Biochemist: What surface does the binder cover on this four helix bundle protein from the Patescibacteria group?

The target sequence is: MNRSKKSFKLEDLSSYKISADLSNIIYRLVKEWTFLDQKTVGLQWIRSTDSIAANIAEGFGRFHKKDKIKFFYNARASVYESAHWAKVTKERELLSEEDYKIIMKLIQKLPKELNFLIKFTNINLTI

The starting minibinder, 77 residues long, is: GEEALQAMAYEIAKATVKKYEPEILTEPEFFDDPELGDDQIQADKEDFRGNMLLMAYMVAMKELKRAFGLPDDSKDQ

Predicted structure:
């Protein structure tokens, strides 16, 4: 029996799906690095990237406009930090050009996604 | 019960999306990428419509639970 039902879960949010996918890709790449690289740039890159999805989740769960917007802005800031570490990683030859392009395509979608969440939160909520 | 609450929240969310989607789905910032074809632009608009519905539903559920004095696990402090 085939039933079409609306899903109302965090996992259905496009910004969350993109950021979670990005987190998984970066973790799998860093997992293969030497211990030195994992403990230095790898740690920072995983932390900043995981913060994107985590802040989206927090904003999604908050009720009031100001709280939601704060966490969505924090997510957006983490996007730029993740991009920084992607560049560092490429410069240290820990990341192939092909993987860099794939990662940057995902990273570059996220500011638009987050600006959408912020704009909709502002117009949909009064407090 | 819970199913009635979900149905109410869904109707409120649909009304909210209908109210605001003309503004959001015409915003050039979100849909002005010159490298996107018309099919991809339409798919992106459907994604944003879905995101609006989801966000509005969660707000509506929380407001309904508060109005009916029901438990709510939100971090609303």
């Amino acid at each position: 029996m085939n039933r079409s039902k609306k899903s109302f879960k965090l996992e259905d949010l496009s910004s969350y799906k993109i950021s979670a996918d990005l987190s998984n890709i970066i973790y799998r790449l860093v997992k293969e690095w030497t211990f030195l690289d994992q403990k230095t740039v790898g740690l920072q890159w995983i932390r900043s990237t995981d913060s994107i999805a985590a802040n989206i989740a927090e904003g999604f769960g908050r009720f009031h406009k100001k709280d939601k917007i704060k966490f969505f802005y924090n997510a957006r800031a983490s996007v730029y930090e993740s991009a920084h570490w992607a560049k560092v990683t490429k410069e240290r030859e820990l990341l192939s050009e092909e993987d860099y392009k794939i990662i940057m395509k995902l990273i570059q979608k996220l500011p638009k996604e987050l600006n959408f969440l912020i704009k909709f939160t502002n117009i949909n909520l009064t407090i | 019960g819970e199913e009635a609450l979900q149905a109410m929240a869904y109707e409120i969310a649909k009304a909210t999306v209908k109210k605001y989607e003309p503004e959001i789905l015409t915003e050039p910032e979100f849909f002005d990428d010159p490298e996107l074809g018309d099919d991809q632009i339409q798919a992106d608009k459907e994604d944003f419509r879905g995101n609006m519905l989801l966000m509005a539903y969660m707000v509506a559920m929380k407001e309904l639970k508060r109005a009916f004095g029901l438990p709510d696990d939100s971090k609303d402090q």

Structural biologist: It covers a helical face bearing target F116, K119 and F120, a neighboring patch around F60 and F63, and the stretch from K6 to S14. All structures and outcomes here are computed, and none has been confirmed by experiment.

Biochemist: What does Y10E do in the binder's first helix?

Structural biologist: Predicted binding is about the same, so the start remains the current lead. Tyrosine touches target K6 and F8, while glutamate keeps only F8, suggesting the ring is dispensable.

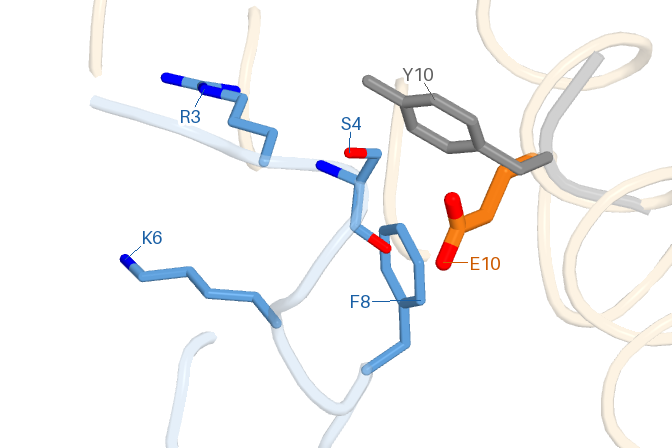
Y10E, with the old side chain gray, the new one orange, and target residues including K6 and F8 blue. These views use one predicted model apiece and draw its polar contacts as dashes; some don't hold up in repeat predictions, and the text doesn't count them.

Biochemist: And Y10F+F48D?

Structural biologist: That design is far less likely to bind, by the model. It cannot be placed reliably, so its contacts are unknown. Binder F48, in the second helix, normally rests against target F116. A charge there is plausibly costly, though neither change is isolated.

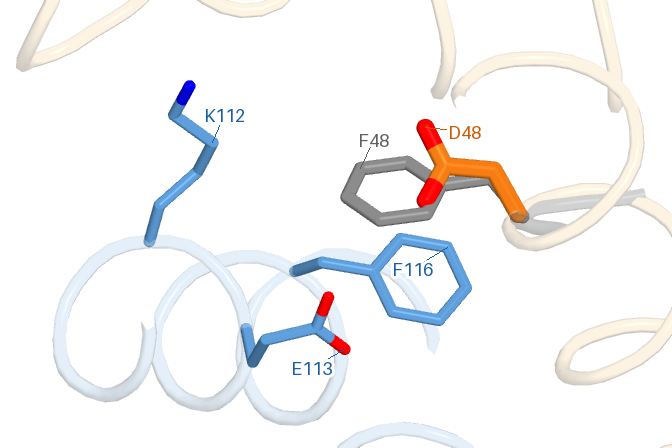
F48D laid onto the earlier design's pose, near target K112, E113 and F116.

Biochemist: What about V59Q in the second helix?

Structural biologist: It is predicted to bind far better and becomes the current lead. Glutamine keeps valine's contact with target L125 and adds a hydrogen bond to the backbone of target F63. Its longer, polar side chain probably suits this loop because it can satisfy a backbone group.

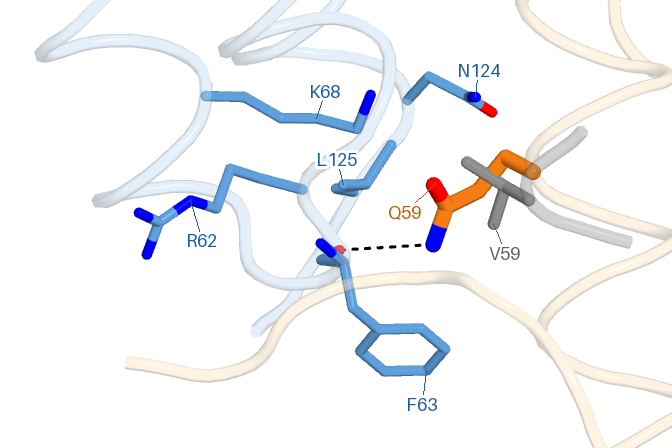
V59Q beside target F63 and L125.

Biochemist: How does Y20K+F30A fare?

Structural biologist: It is far inferior by the score. In the first helix, lysine keeps tyrosine's hydrogen bond to the target I123 backbone but loses F120 and N124. In the binder's loop, F30 lies across target K112, N115, F116 and K119, whereas alanine only grazes K112. Losing either ring could be responsible.

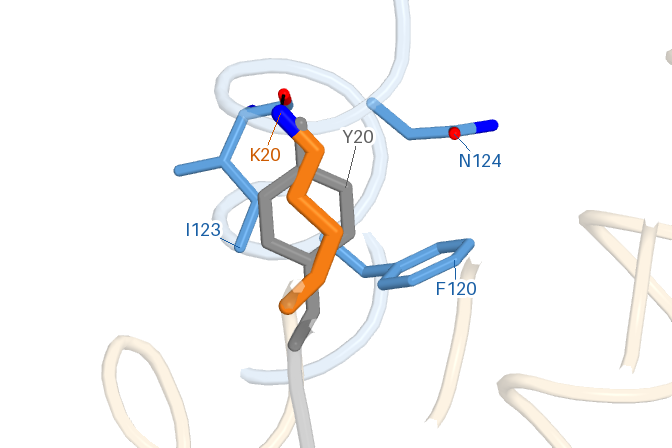
Y20K with target F120, I123 and N124.

Biochemist: And Y20M+M55V?

Structural biologist: The pair is expected to reduce affinity sharply. Methionine at 20 still meets target F120 and I123 but lacks the hydrogen bond. In the second helix, valine at 55 keeps target F120 but trades L13 and L117 for F60. Being hydrophobic seems insufficient without the reach or polar group of the originals.

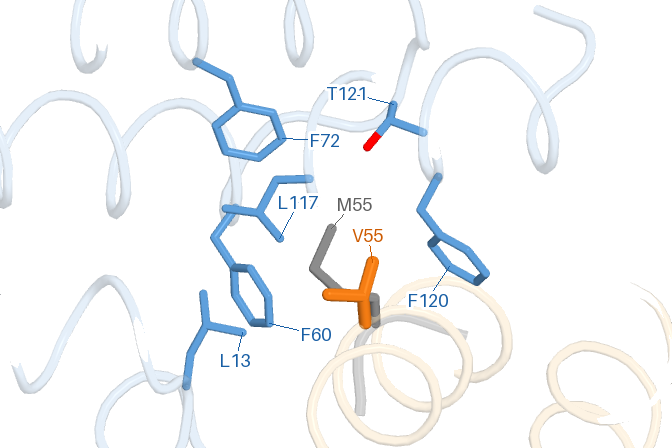
M55V among target L13, F60, L117 and F120.

Biochemist: What happens with D44H+Y57L, both in the second helix?

Structural biologist: The design is about level by the score and is not kept. Position 44 shifts from brushing target K112 to brushing E113. Leucine meets target F8 as tyrosine does, so that contact may not need a ring.

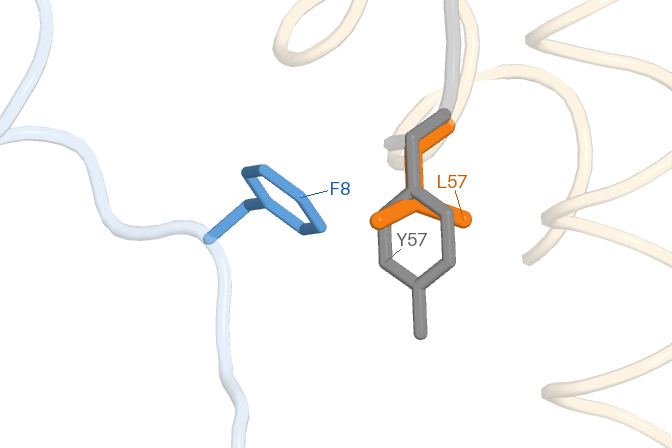
Y57L beside target F8.

Biochemist: What about M52W in the same helix?

Structural biologist: It is predicted to bind far worse. Tryptophan touches target F116 and F120 just as methionine does, but binder T16 and Y20 lose F120, and Y20 loses its hydrogen bond. The rigid, bulky ring probably crowds its neighbors off the target.

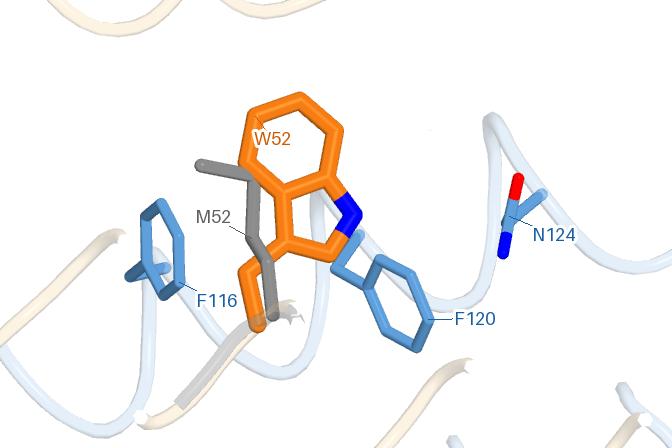
M52W with target F116, F120 and N124.

Biochemist: And E29F in the loop?

Structural biologist: The model makes it less likely to bind. Phenylalanine stays against target N115 but cannot form glutamate's hydrogen bond to it. The cost could come from that loss or from placing a large ring at a polar site.

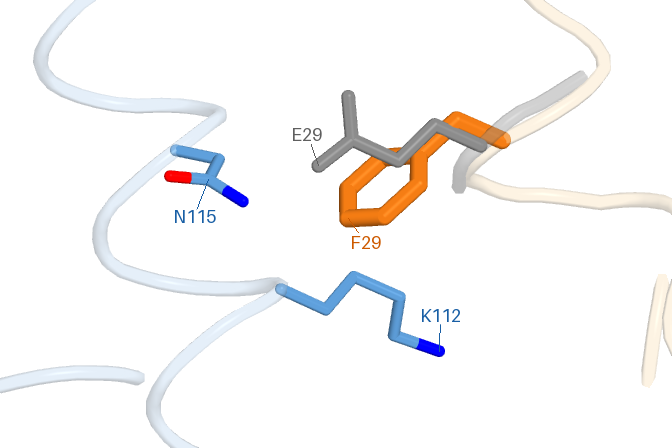
E29F near target K112 and N115.

Biochemist: What does K62D+K75D do?

Structural biologist: It is expected to reduce affinity. Binder K62, in the second helix, donates hydrogen bonds to the backbone of target F60 and R62, which aspartate cannot do. In the binder's tail, K75 forms a salt bridge with target E58, while D75 finds no lasting partner. Binder Q59 also loses its hydrogen bond.

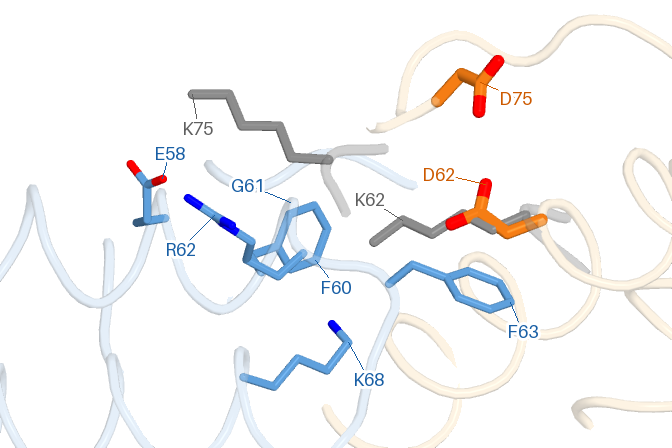
K62D+K75D near target E58, F60, R62 and F63.

Biochemist: How about I24M+L54V?

Structural biologist: This design is superior by the score, and both changes enter the current lead. In the first helix, methionine keeps target F116, K119 and I123 and adds F120, perhaps through its flexibility. In the second, the shorter valine keeps target F8, D12 and L13 but gives up K9 and F60. The credit cannot be divided.

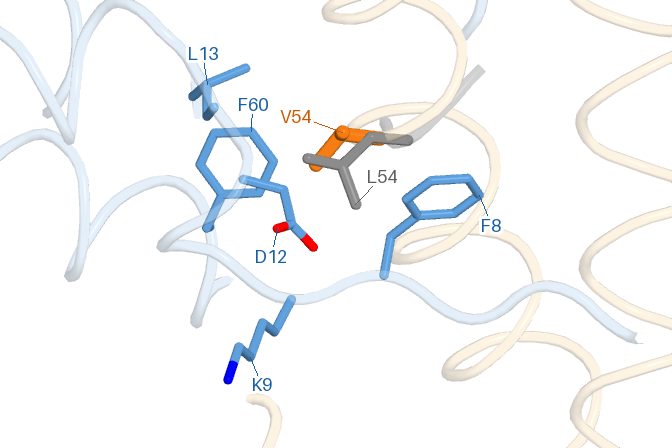
L54V with target F8, K9, D12, L13 and F60.

Biochemist: And F30L+K75D?

Structural biologist: Expected affinity hardly moves, so the current lead stays. Leucine retains target K112 and F116 while losing N115 and K119. Aspartate swaps target G61 and R62 for a hydrogen bond to H64, near the like charge of D67. This hints that K62D matters more in the earlier pair, although the backgrounds differ.

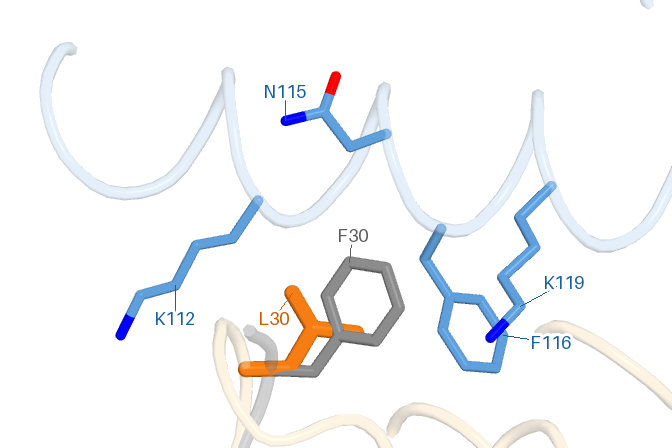
F30L with target K112, N115, F116 and K119.

Biochemist: What about M24W+F30L?

Structural biologist: It is far less likely to bind, by the model. Tryptophan loses target I123, L30 now reaches only target K112, and binder L25 leaves target F116. Since F30L is tolerated in the previous pair, I suspect tryptophan's bulk, alone or combined with the leucine.

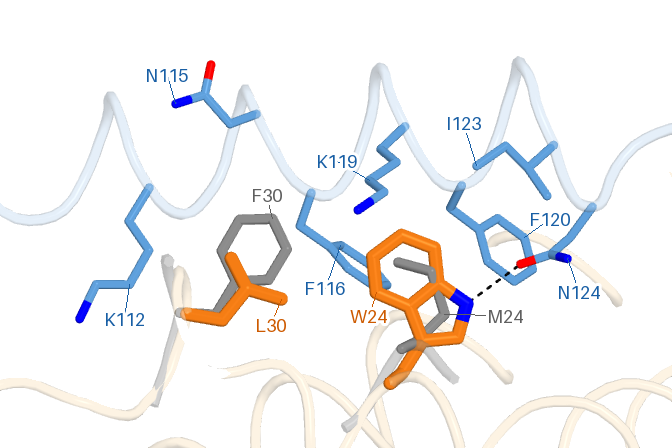
M24W+F30L near target K112, F116, F120 and I123.

Biochemist: What comes of E3Y+E29A?

Structural biologist: It is predicted to bind about as well, and is not carried forward. Position 3, in the first helix, has no stable target contact either way. Alanine at 29 drops the hydrogen bond to target N115 and just skims K112. That bond thus looks optional, pointing to the ring as the trouble with E29F.

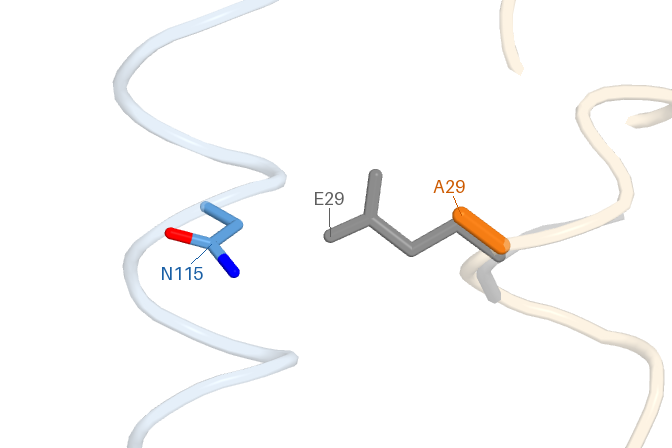
E29A beside target N115.

Biochemist: And M58A in the second helix?

Structural biologist: It is expected to enhance affinity and joins the current lead. Alanine gives up target K9 and L10 but keeps F60. Meanwhile, binder V54 gains target F60, and binder M55 gains target L13 and F72. A small side chain may let the helix settle closer.

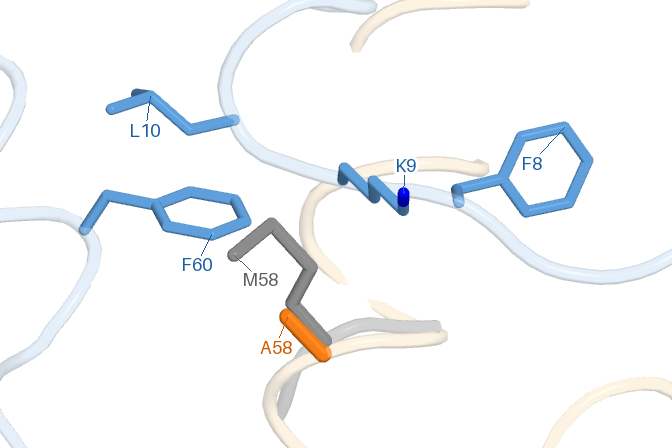
M58A with target F8, K9, L10 and F60.

Biochemist: How does F31D+R66K compare?

Structural biologist: It is inferior by the score. At 66, in the second helix, both side chains touch target F63, and loop position 31 makes no persistent contact before or after, so direct contacts explain little. However, binder F30 loses target N115, K119 and its backbone hydrogen bond to K112, suggesting a disturbed loop.

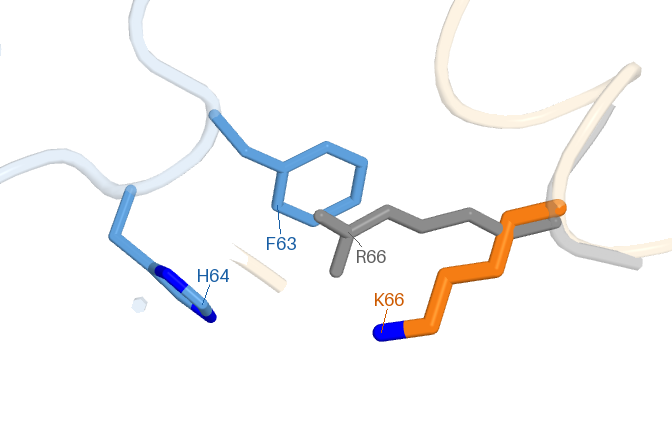
R66K beside target F63 and H64.

Biochemist: What about D44L+D47E?

Structural biologist: The design is predicted to bind better and becomes the current lead. Neither second-helix aspartate engages the target steadily. The longer glutamate hydrogen-bonds to target S14, despite the like charge of nearby E113, while leucine only brushes target K112. Binder D33 also gains a salt bridge to that lysine. Either change could contribute.

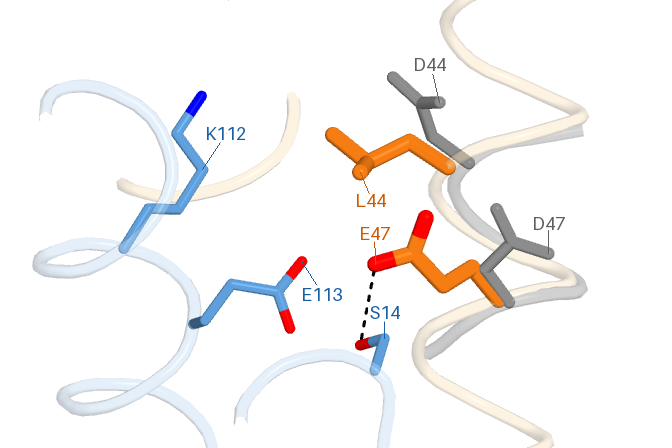
D44L+D47E near target S14, K112 and E113.

Biochemist: Which design ranks highest overall?

Structural biologist: The one carrying I24M+D44L+D47E+L54V+M58A+V59Q. It is predicted to bind far better than the start, with a confidently modelled interface.

Its sequence is: GEEALQAMAYEIAKATVKKYEPEMLTEPEFFDDPELGDDQIQALKEEFRGNMLVMAYAQAMKELKRAFGLPDDSKDQ

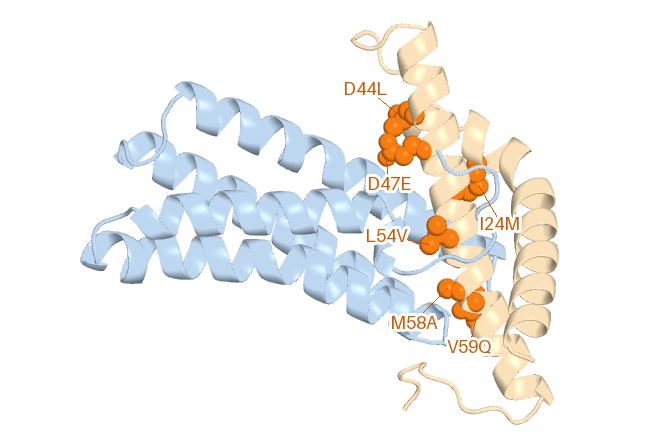
The final complex, with the target pale blue, the binder pale orange, and side chains that differ from the start as orange spheres.

Biochemist: So what does this target want from a binder?

Structural biologist: The predictions favor a closely fitted hydrophobic cover over target F116 and F120, supplied by binder Y20, M24, F30, F48, M52 and M55. That means rings at 20, 30 and 48, though leucine can pass at 30, and flexible methionines between them. Near target F60, they favor a small residue at binder 58 and accept valine at 54.

Around that core, they favor polar side chains with reach: binder Q59 and K62 for the target backbone from F60 to F63, and possibly binder E47 for target S14. Binder positions 3, 10 and 57 look more forgiving.

They disfavor tryptophan at binder 52 and phenylalanine at 29. Less certainly, since the evidence comes from pairs, they also argue against tryptophan at 24, replacing Y20, alanine at 30, valine at 55, and aspartate at 31, 48 or 62.